# A Minibinder for Endonuclease III, Mutation by Mutation

Our target was Endonuclease III from Sulfolobaceae, and the sequence shown may be only one domain of it. The binder was a 90-residue minibinder.

Target sequence: MTSYVLLIECKTDVIVRTKCREFFIRKGFYAYVGSCGRSCSKRISRHLNRSKNKYHWHIDYLTTVCEPIAVFVMKCVKEKELASLLSENNAYVEKFGSSDDRNVKSHLFIVSDLQKLCSTICDKSRE

Starting binder sequence: MPEPNLPGLFILPIDPARAALFDPDGTASSRRAWPYSTPAQRREIRRARRRYRRALRAAGGRLTPRVRAARRRLAAVRARHPLAVFERSR

Backbone model:
Amino acid sequence: MTSYVLLIECKTDVIVRTKCREFFIRKGFYAYVGSCGRSCSKRISRHLNRSKNKYHWHIDYLTTVCEPIAVFVMKCVKEKELASLLSENNAYVEKFGSSDDRNVKSHLFIVSDLQKLCSTICDKSRE
Amino acid sequence: MPEPNLPGLFILPIDPARAALFDPDGTASSRRAWPYSTPAQRREIRRARRRYRRALRAAGGRLTPRVRAARRRLAAVRARHPLAVFERSR
Repeated sequence: MTSYVLLIECKTDVIVRTKCREFFIRKGFYAYVGSCGRSCSKRISRHLNRSKNKYHWHIDYLTTVCEPIAVFVMKCVKEKELASLLSENNAYVEKFGSSDDRNVKSHLFIVSDLQKLCSTICDKSRE
Repeated sequence: MPEPNLPGLFILPIDPARAALFDPDGTASSRRAWPYSTPAQRREIRRARRRYRRALRAAGGRLTPRVRAARRRLAAVRARHPLAVFERSR
């Protein structure tokens, strides 16, 4: 199983309006945790493509108003494991992309220290 | 379609100015061929590039309306497939 962390920079405060929810997203850095499913190339390309015809996930809305700045692709680390790891040290955007994961309150994390986040991900990849 | 073999961690530095921050140990490949573009995406880019080159050659290097239209199409295809533009020939 291959999972990823998508780093995003929001240069202004934005409101992300989906069909069912509004998310107030303050200016800053965010980390989104997901899994590749059948194809990392297809999934990650979708997140980086700002011209979507159809919105499927909360992250689709966010990437139209904020900028992806990096992707960390990790083999042998499960999505839930990554989400749990990030939740230990980072505040989160409640209910963002988490409807299917009972042990994780969010897939989108508020990042206050980019260097620490990047070091944490790199350290995890060595386990 | 099977994914290519990846190292344990692969880092794609979308913002190249911060690339060193994203890979503090310098151990993840950030400059290898992009394994995440699909063959279909790469074909679309190559096709649009060939059409642009052909149009420019036919116009003798002049920026006619037809050449400008082909250039816009190539730009649009690149924008739809951002991962495919990171692919390097070596």

Every structure and every outcome in this talk was computed; nothing was measured at the bench.

The site combined a target strand, Glu67 to Lys75, with helices on either side. One helical patch ran from Cys40 to Leu48, and another included Leu114, Cys118 and Cys122. The binder laid its own first strand, Leu9 to Pro13, along the target strand, pairing backbone to backbone. Its loop residues Arg18, Leu21 and Phe22 reached one flank, while Tyr36 and helix 3 faced the Cys40 to Leu48 patch.

## D15L, T38Y, L83W

The first mutant changed three binder positions. Asp15, in a loop, paired through its backbone with the target's Ile69 and rested against it. Thr38 had no steady contact. Leu83, on helix 3, sat against the target's Ile44, Ser45 and Leu48.

This mutant scored far below the starting design, which remained the running best. The model settled on no reliable arrangement, so there were no new contacts to read. Perhaps the bulkier Trp83 fitted poorly, but the three mutations came together.

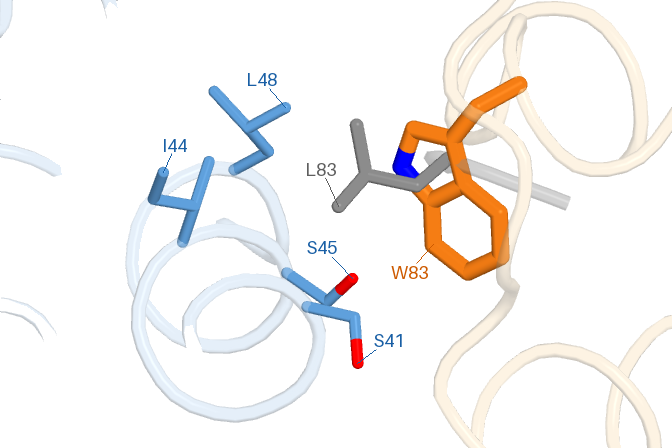
Close-up of L83W, with the old side chain in gray, the new one in orange and the target's Ser41, Ile44, Ser45 and Leu48 in blue. The close-ups each come from a single predicted structure, whose polar contacts are dashed; the text counts only contacts that most of the models share.

## E3P, L12Y, F22Y

Glu3 touched the target's Ser39 and Cys40, and its side chain hydrogen-bonded to the backbone of Cys40. Leu12 paired with Val71 through its backbone and covered it with its side chain. Phe22 lay among Leu7, Ile69, Ala70 and Phe72.

The mutant came out about level, and the running best stood. Pro3 lost its contacts and Tyr12 kept only the backbone pairing. Tyr22 still met Leu7, Ala70 and Phe72, and added Leu114 and Cys118. Tyr probably passed here because it is still a large aromatic ring.

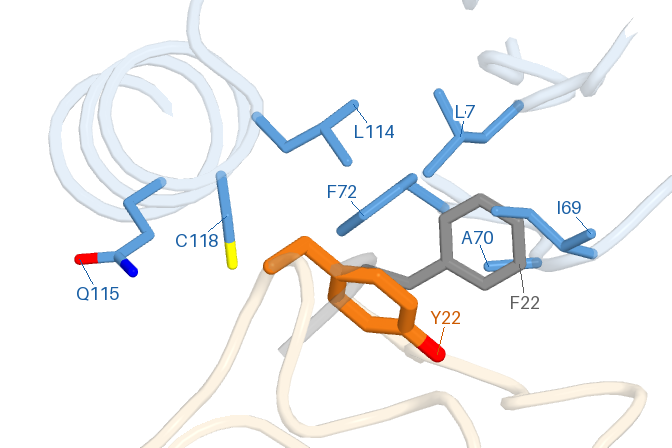
Close-up of F22Y, with the old binder laid onto the new pose and the target's Leu7, Ile69, Ala70, Phe72, Leu114, Gln115 and Cys118 drawn.

## D25M, Y36S, R80K

Asp25 formed a salt bridge with the target's Arg126, though the like-charged Asp123 was close by. Tyr36 covered Cys40, Ser41 and Val73, and its backbone hydrogen-bonded to Ser41. Arg80 only grazed Asn49.

This was a poorer predicted binder, and nothing was carried forward. Again the model gave no dependable pose. Ser36 is much smaller than Tyr and Met25 carries no charge, so lost contact area or a lost salt bridge could each have contributed.

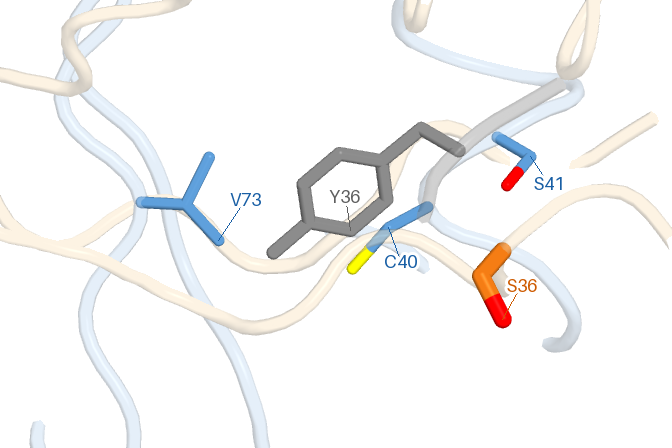
Close-up of Y36S, with the variant laid onto the earlier design's pose and the target's Cys40, Ser41 and Val73 drawn.

## T38S, P65A, A84P

None of the three old residues, Thr38 in a loop or Pro65 and Ala84 on helix 3, had a steady contact with the target.

The mutant scored above the starting design and became the running best, so Ser38, Ala65 and Pro84 were carried forward. Pro84 now touched the target's Cys40, while Ser38 and Ala65 touched nothing. The binder also shifted: Leu9 reached Ile121 and Leu21 reached Phe29, but Glu3 let go of Cys40 and Asp15 lost its backbone pairing with Ile69. The Pro84 contact may have helped; the gain could not be assigned to any one mutation.

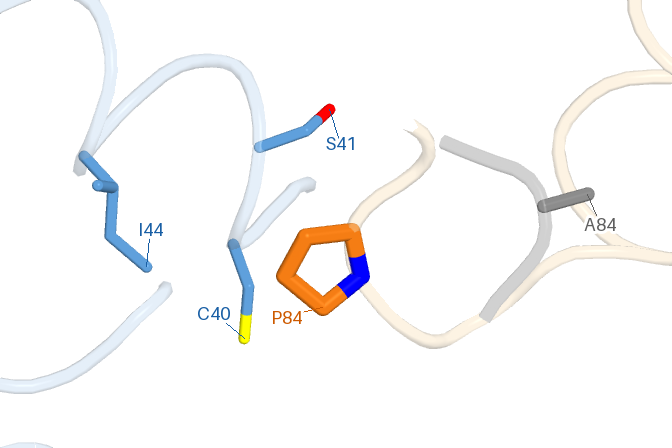
Close-up of A84P, with the old binder laid onto the new pose and the target's Cys40, Ser41 and Ile44 drawn.

## A17D, S37L, L74Y

Ala17, Ser37 and Leu74 all lacked steady contacts with the target.

The modelled interface deteriorated, and the running best stayed put. Leu37 merely brushed the target's Ser45, and Asp17 and Tyr74 met nothing. The pose moved, bringing Phe10 onto Val73 and Leu12 onto Val71, but also placing Asp15 near the like-charged Glu9. Leu9 lost Ile121 and Leu21 lost Phe29. These mixed changes did not explain the drop.

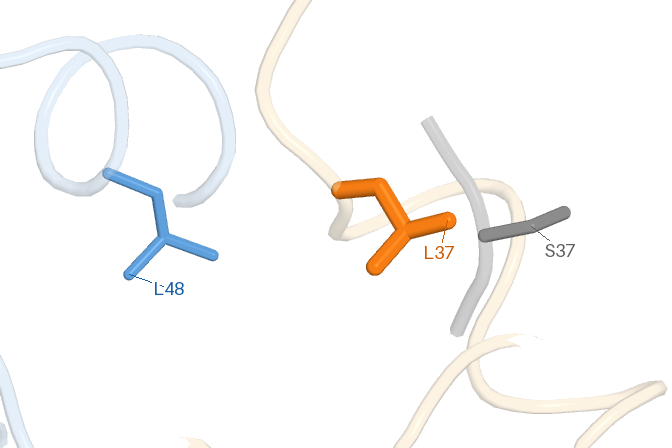
Close-up of S37L, with the old binder laid onto the new pose and the target's Leu48 drawn.

## G8S, I14L, F22M

Gly8 paired with the target's Lys75, backbone to backbone. Ile14 did the same with Ile69 and also covered Leu48, Pro68 and Ala70. Phe22 now touched Leu7, Ala70, Phe72, Leu114 and Cys118.

These mutations together were predicted to diminish binding severely, so none was kept. No trustworthy pose emerged. Met22 lacks the aromatic ring that both Phe and Tyr offer, which may have mattered, though G8S and I14L were just as open to blame.

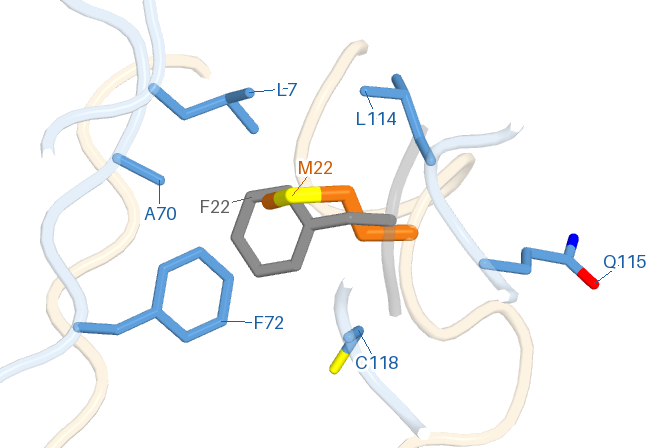
Close-up of F22M, with the target's Leu7, Ala70, Phe72, Leu114, Gln115 and Cys118 drawn.

## S37L, P82Y

S37L returned, this time beside P82Y. In the running best, neither Ser37 nor Pro82 had a steady contact with the target.

The mutant was a far better predicted binder. It became the running best, with Leu37 and Tyr82 joining the three mutations already carried. Yet neither new side chain touched the target. Instead the pose shifted: Phe10 settled on Val73 and Asp15 recovered its backbone pairing with Ile69, while Leu9 lost Ile121 and Ile14 lost Leu48. The contacts did not show how the two mutations produced so large a gain.

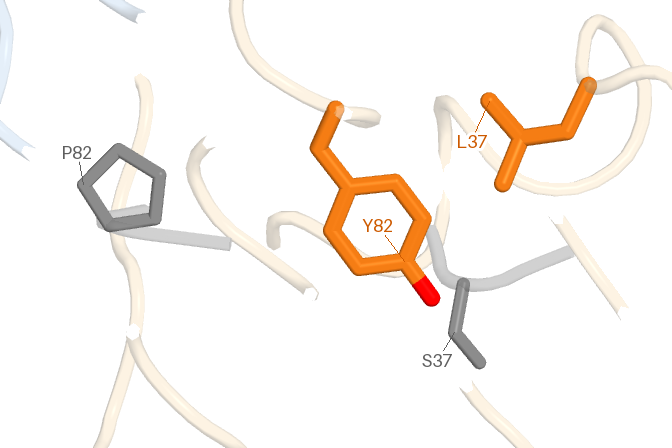
Close-up of P82Y and S37L, with the old binder laid onto the new pose and no target residue close enough to be drawn.

## P16G, R18L, Q41E

Arg18 formed a salt bridge with the target's Glu9 and lay against Phe29. Pro16 and Gln41 had no steady contacts.

The score hardly moved, and the running best was retained. Leu18 only skimmed Ile69 and Leu114, and the salt bridge was gone. Gly16 and Glu41 stayed clear of the target, while Glu87 picked up Ser39. The Arg18 salt bridge was probably not critical, unless another change offset its loss.

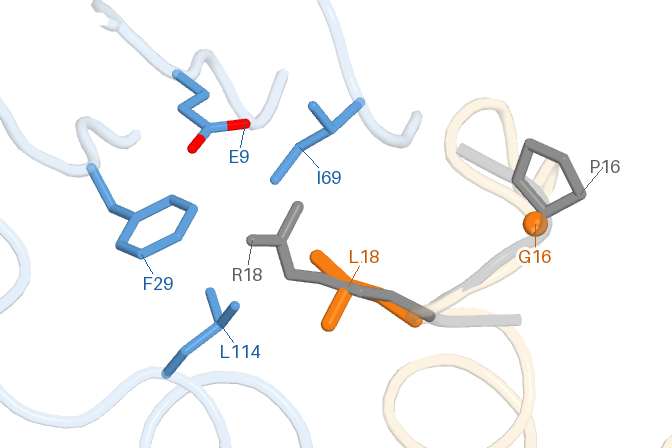
Close-up of R18L and P16G, with the target's Glu9, Phe29, Ile69 and Leu114 drawn.

## I14M, A76I

Ile14 covered Pro68, Ile69 and Ala70 and paired with Ile69 through its backbone. Ala76, on helix 3, made a backbone hydrogen bond to Ser45.

There was no real change in predicted binding, so the running best held. Met14 kept all the old contacts and added Leu48 and Val71. Ile76 touched Leu48 and Asn49, but its backbone bond to Ser45 was no longer seen. Both new side chains are nonpolar, which plausibly suited these largely greasy surroundings.

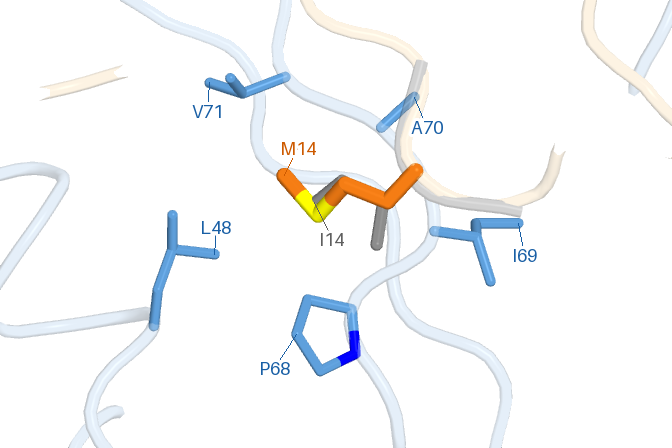
Close-up of I14M, with the target's Leu48, Pro68, Ile69, Ala70 and Val71 drawn.

## I14L, R72E

Ile14 was as just described. Arg72, on helix 3, was busy: its side chain hydrogen-bonded to Thr63 and to the backbones of Leu48 and Thr63, and it also lay against Arg50 and Pro68.

The modelled interaction got weaker, and both mutations were dropped. Leu14 kept its old contacts and gained Leu48. Glu72 formed a salt bridge with Arg50, as opposite charges should, but lost Leu48, Thr63 and Pro68. That trade probably cost more than it gave.

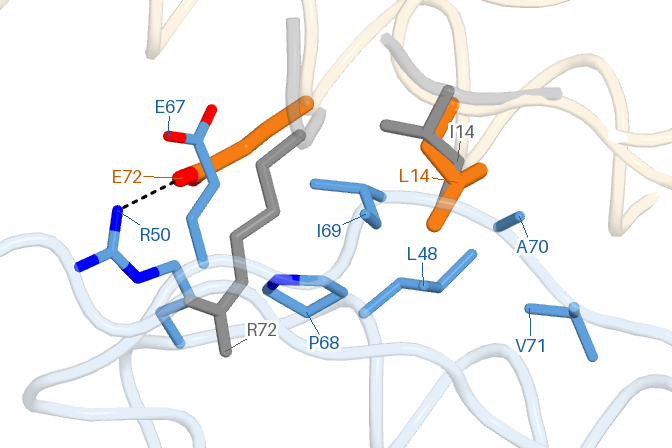
Close-up of R72E and I14L, with the target's Leu48, Arg50, Glu67, Pro68, Ile69, Ala70 and Val71 drawn.

## L21W, P84T

Leu21 sat on the target's Leu114 and Gln115. Pro84, one of the carried mutations, touched Ser41.

This mutant finished roughly even, leaving the running best in place. Trp21 held the same two target residues, and Thr84 just grazed Ser41. A larger nonpolar side chain at 21 apparently did the same job as Leu.

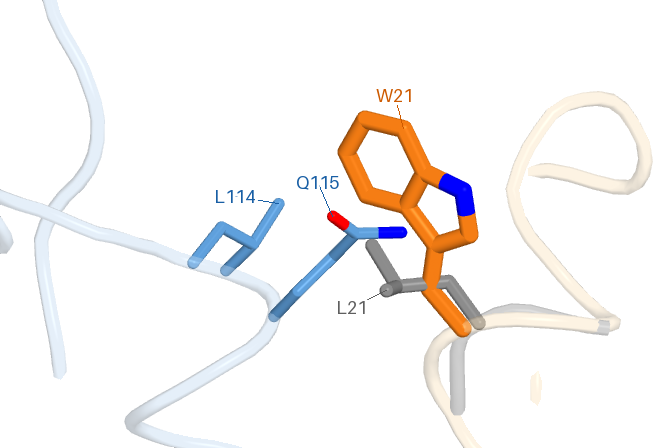
Close-up of L21W, with the target's Leu114 and Gln115 drawn.

## I11A, L21Y

Ile11, in the binder's strand, covered the target's Phe72. Leu21 again held Leu114 and Gln115.

The mutant scored far below the running best, which did not change. Ala11 no longer reached the target, Tyr21 moved to Ala70 and Phe72, and the whole binder sat differently. Ala is probably too small to replace Ile against Phe72, but L21Y may share the blame.

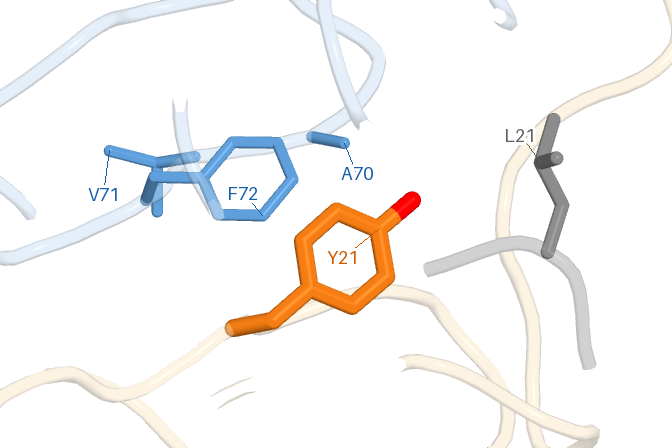
Close-up of L21Y, with the old binder laid onto the new pose and the target's Ala70, Val71 and Phe72 drawn.

## G8W, I11S, L12Y

Gly8 paired with Lys75 and Leu12 with Val71, both through backbones. Leu12 also covered Val71, and Ile11 covered Phe72.

The modelled interface deteriorated badly, and the running best survived. Trp8 scarcely met Val73, and Ser11 and Tyr12 met nothing. Both backbone pairings were lost. Small, polar Ser11 was a poor match for Phe72, and bulky Trp8 may have disturbed the strand; the mutant could not separate them.

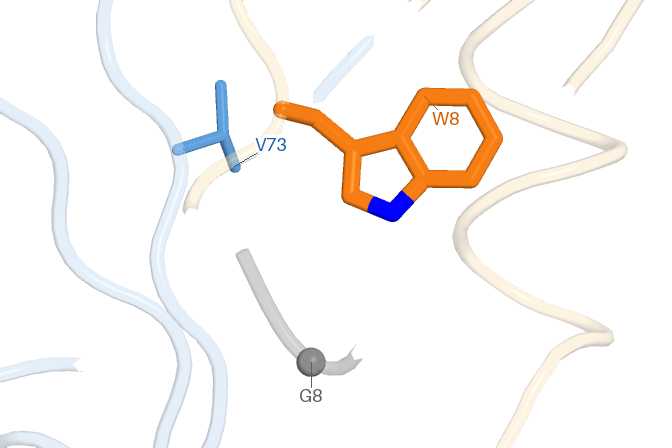
Close-up of G8W, with the old binder laid onto the new pose and the target's Val73 drawn.

## L9F, F10M

Leu9 lay against the target's Phe72, Met74, Cys122 and Ser125. Phe10 paired with Val73 through its backbone and covered it too.

Predicted binding was essentially unchanged, and so was the running best. Phe9 kept every contact and added Ile121. Met10 kept the backbone pairing but lost the side-chain contact. Position 9 seemed to accept another large nonpolar residue.

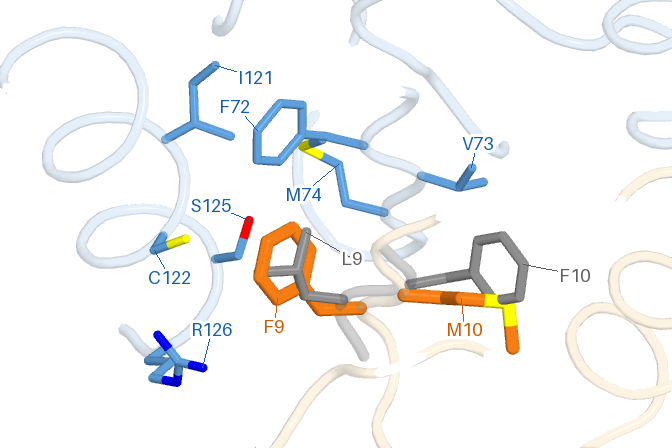
Close-up of L9F and F10M, with the target's Phe72, Val73, Met74, Ile121, Cys122, Ser125 and Arg126 drawn.

## L63M, F86Y

Leu63 barely met the target's Lys11. Phe86, near the end of helix 3, covered Val73 and Lys75, and its backbone hydrogen-bonded to Lys75.

The result was another near tie, with no replacement of the running best. Met63 made no steady contact. Tyr86 kept everything Phe86 had, and its side chain added hydrogen bonds to the backbones of Val73 and Lys75. Those extra bonds brought no clear predicted gain.

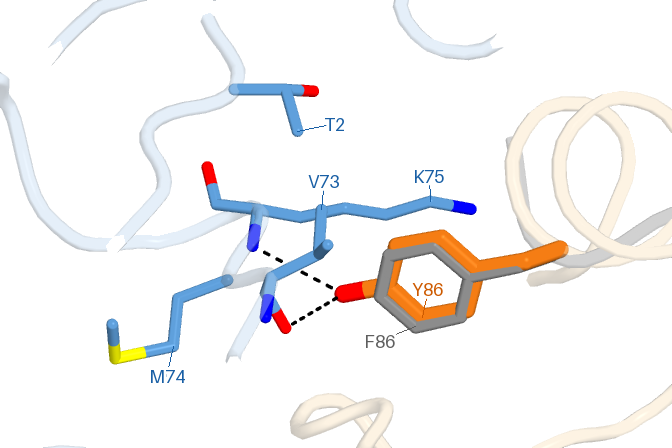
Close-up of F86Y, with the target's Thr2, Val73, Met74 and Lys75 drawn.

## F10L, P13I, R68M

Phe10 paired with and covered Val73. Pro13 lightly touched Ile69 and Ala70. Arg68, on helix 3, formed a salt bridge with Glu67.

The mutant matched the running best without displacing it. Leu10 kept the backbone pairing, Ile13 still brushed Ile69, and Met68 stayed against Glu67 without the salt bridge. Arg71 gained a side-chain bond to the backbone of Pro68, which may have compensated.

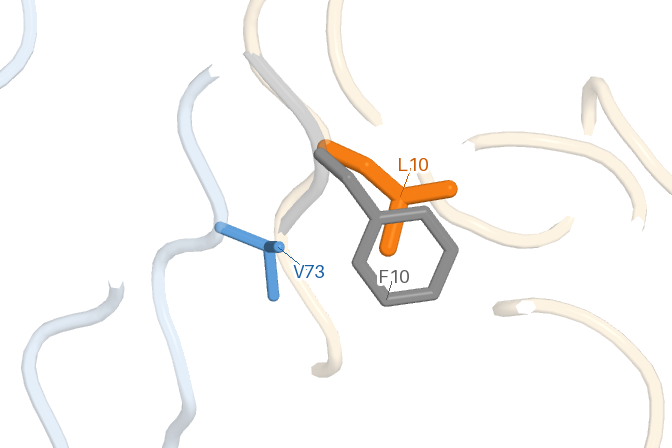
Close-up of F10L, with the target's Val73 drawn.

## I14Q, R72F, F86G

Ile14 covered Pro68, Ile69 and Ala70, Arg72 held its network around Leu48, Arg50, Thr63 and Pro68, and Phe86 covered Val73 and Lys75.

This was a far poorer predicted binder, and the running best carried on. The model found no convincing pose. Polar Gln14, uncharged Phe72 and Gly86, with no side chain to offer, each removed something plausible, and their shares could not be told apart.

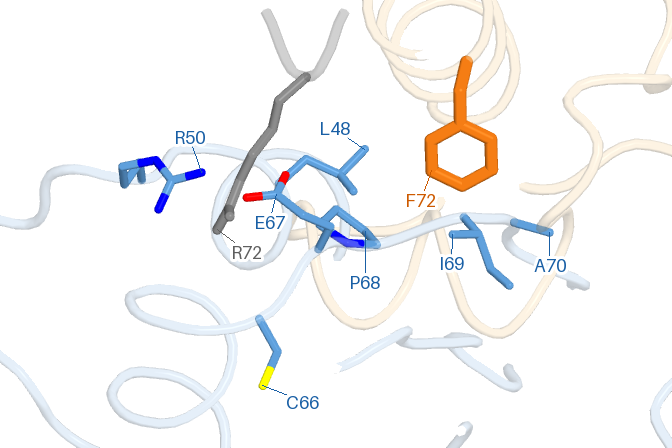
Close-up of R72F, with the variant laid onto the earlier design's pose and the target's Leu48, Arg50, Cys66, Glu67, Pro68, Ile69 and Ala70 drawn.

## D15N, A76E, L83Q

Asp15 paired with Ile69 but sat near the like-charged Glu9. Ala76 made its backbone bond to Ser45. Leu83 covered Cys40, Ser41, Ile44 and Val73.

The mutant scored far below, and the running best was untouched. Asn15 kept its contacts with Ile69, and Glu76 met Ser41 and Ser45, but Gln83 held only Cys40. Polar Gln was probably a poor substitute for Leu in that greasy pocket, though A76E may also have hurt.

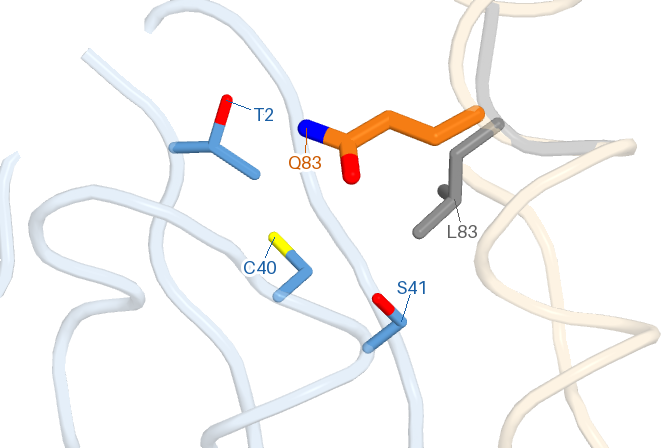
Close-up of L83Q, with the old binder laid onto the new pose and the target's Thr2, Cys40 and Ser41 drawn.

## I11Y, R72F

Ile11 covered Phe72, and Arg72 held its hydrogen-bonded network.

Together these mutations were predicted to diminish binding, so neither was kept. Tyr11 still lay on Phe72. Phe72 of the binder touched Arg50, Glu67 and Pro68, but could not replace Arg's hydrogen bonds to Leu48 and Thr63. Asp15 also lost its contacts with Ile69. The missing polar bonds were a likely cause, though not an isolated one.

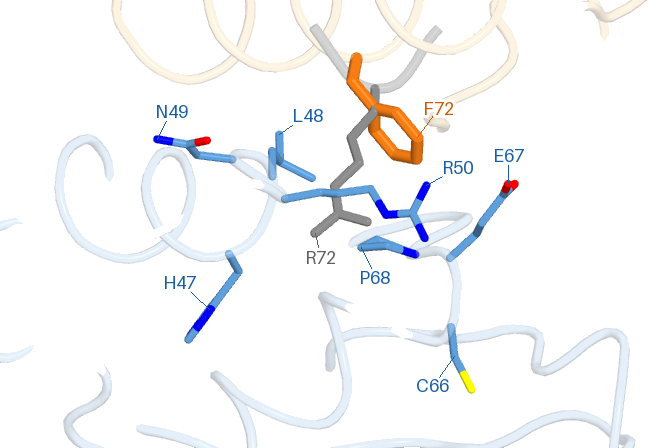
Close-up of R72F, with the target's His47, Leu48, Asn49, Arg50, Cys66, Glu67 and Pro68 drawn.

## The final design

The overall best was therefore the mutant that added S37L and P82Y to T38S, P65A and A84P. It was predicted to bind far better than the starting design, with a confident modelled interface.

Final binder sequence: MPEPNLPGLFILPIDPARAALFDPDGTASSRRAWPYLSPAQRREIRRARRRYRRALRAAGGRLTARVRAARRRLAAVRARHYLPVFERSR

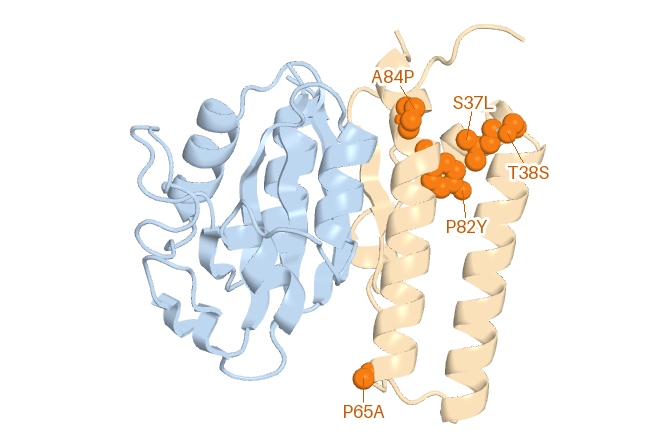
The whole final complex, with the target in pale blue, the binder in pale orange and the side chains that differ from the start as orange spheres.

## What this target wants from a binder

The predictions favored a nonpolar strand paired with the target's Ile69 to Lys75. Position 9 accepted Leu or Phe, and position 10 accepted Phe, Met or Leu. Ile was the safest choice at 11: Ala, Ser and Tyr all appeared in weaker mutants, though never alone. At 14, Ile or Met served well; Leu and Gln appeared only in losing company. Gly8 was best left alone, since both replacements came in mutants that scored far below.

On the loop flank, the predictions favored a large aromatic residue at 22, Phe or Tyr, and Leu or Trp at 21. The Arg18 salt bridge looked dispensable.

On helix 3, Arg72 stood out: Glu once and Phe twice all accompanied losses, so a long, positively charged side chain that can hydrogen-bond near Leu48 and Thr63 was favored. Leu suited 83, where Trp and Gln both came with large losses. Phe or Tyr suited 86. Ala or Ile looked acceptable at 76, with Glu a risk.

The main things to avoid were small or polar side chains facing Phe72, and the loss of Arg72's hydrogen bonds. Most of these mutations traveled in groups, so the lessons are leanings rather than proofs. The largest predicted gain also came from two residues that never touched the target, a reminder that contacts alone did not tell the whole story.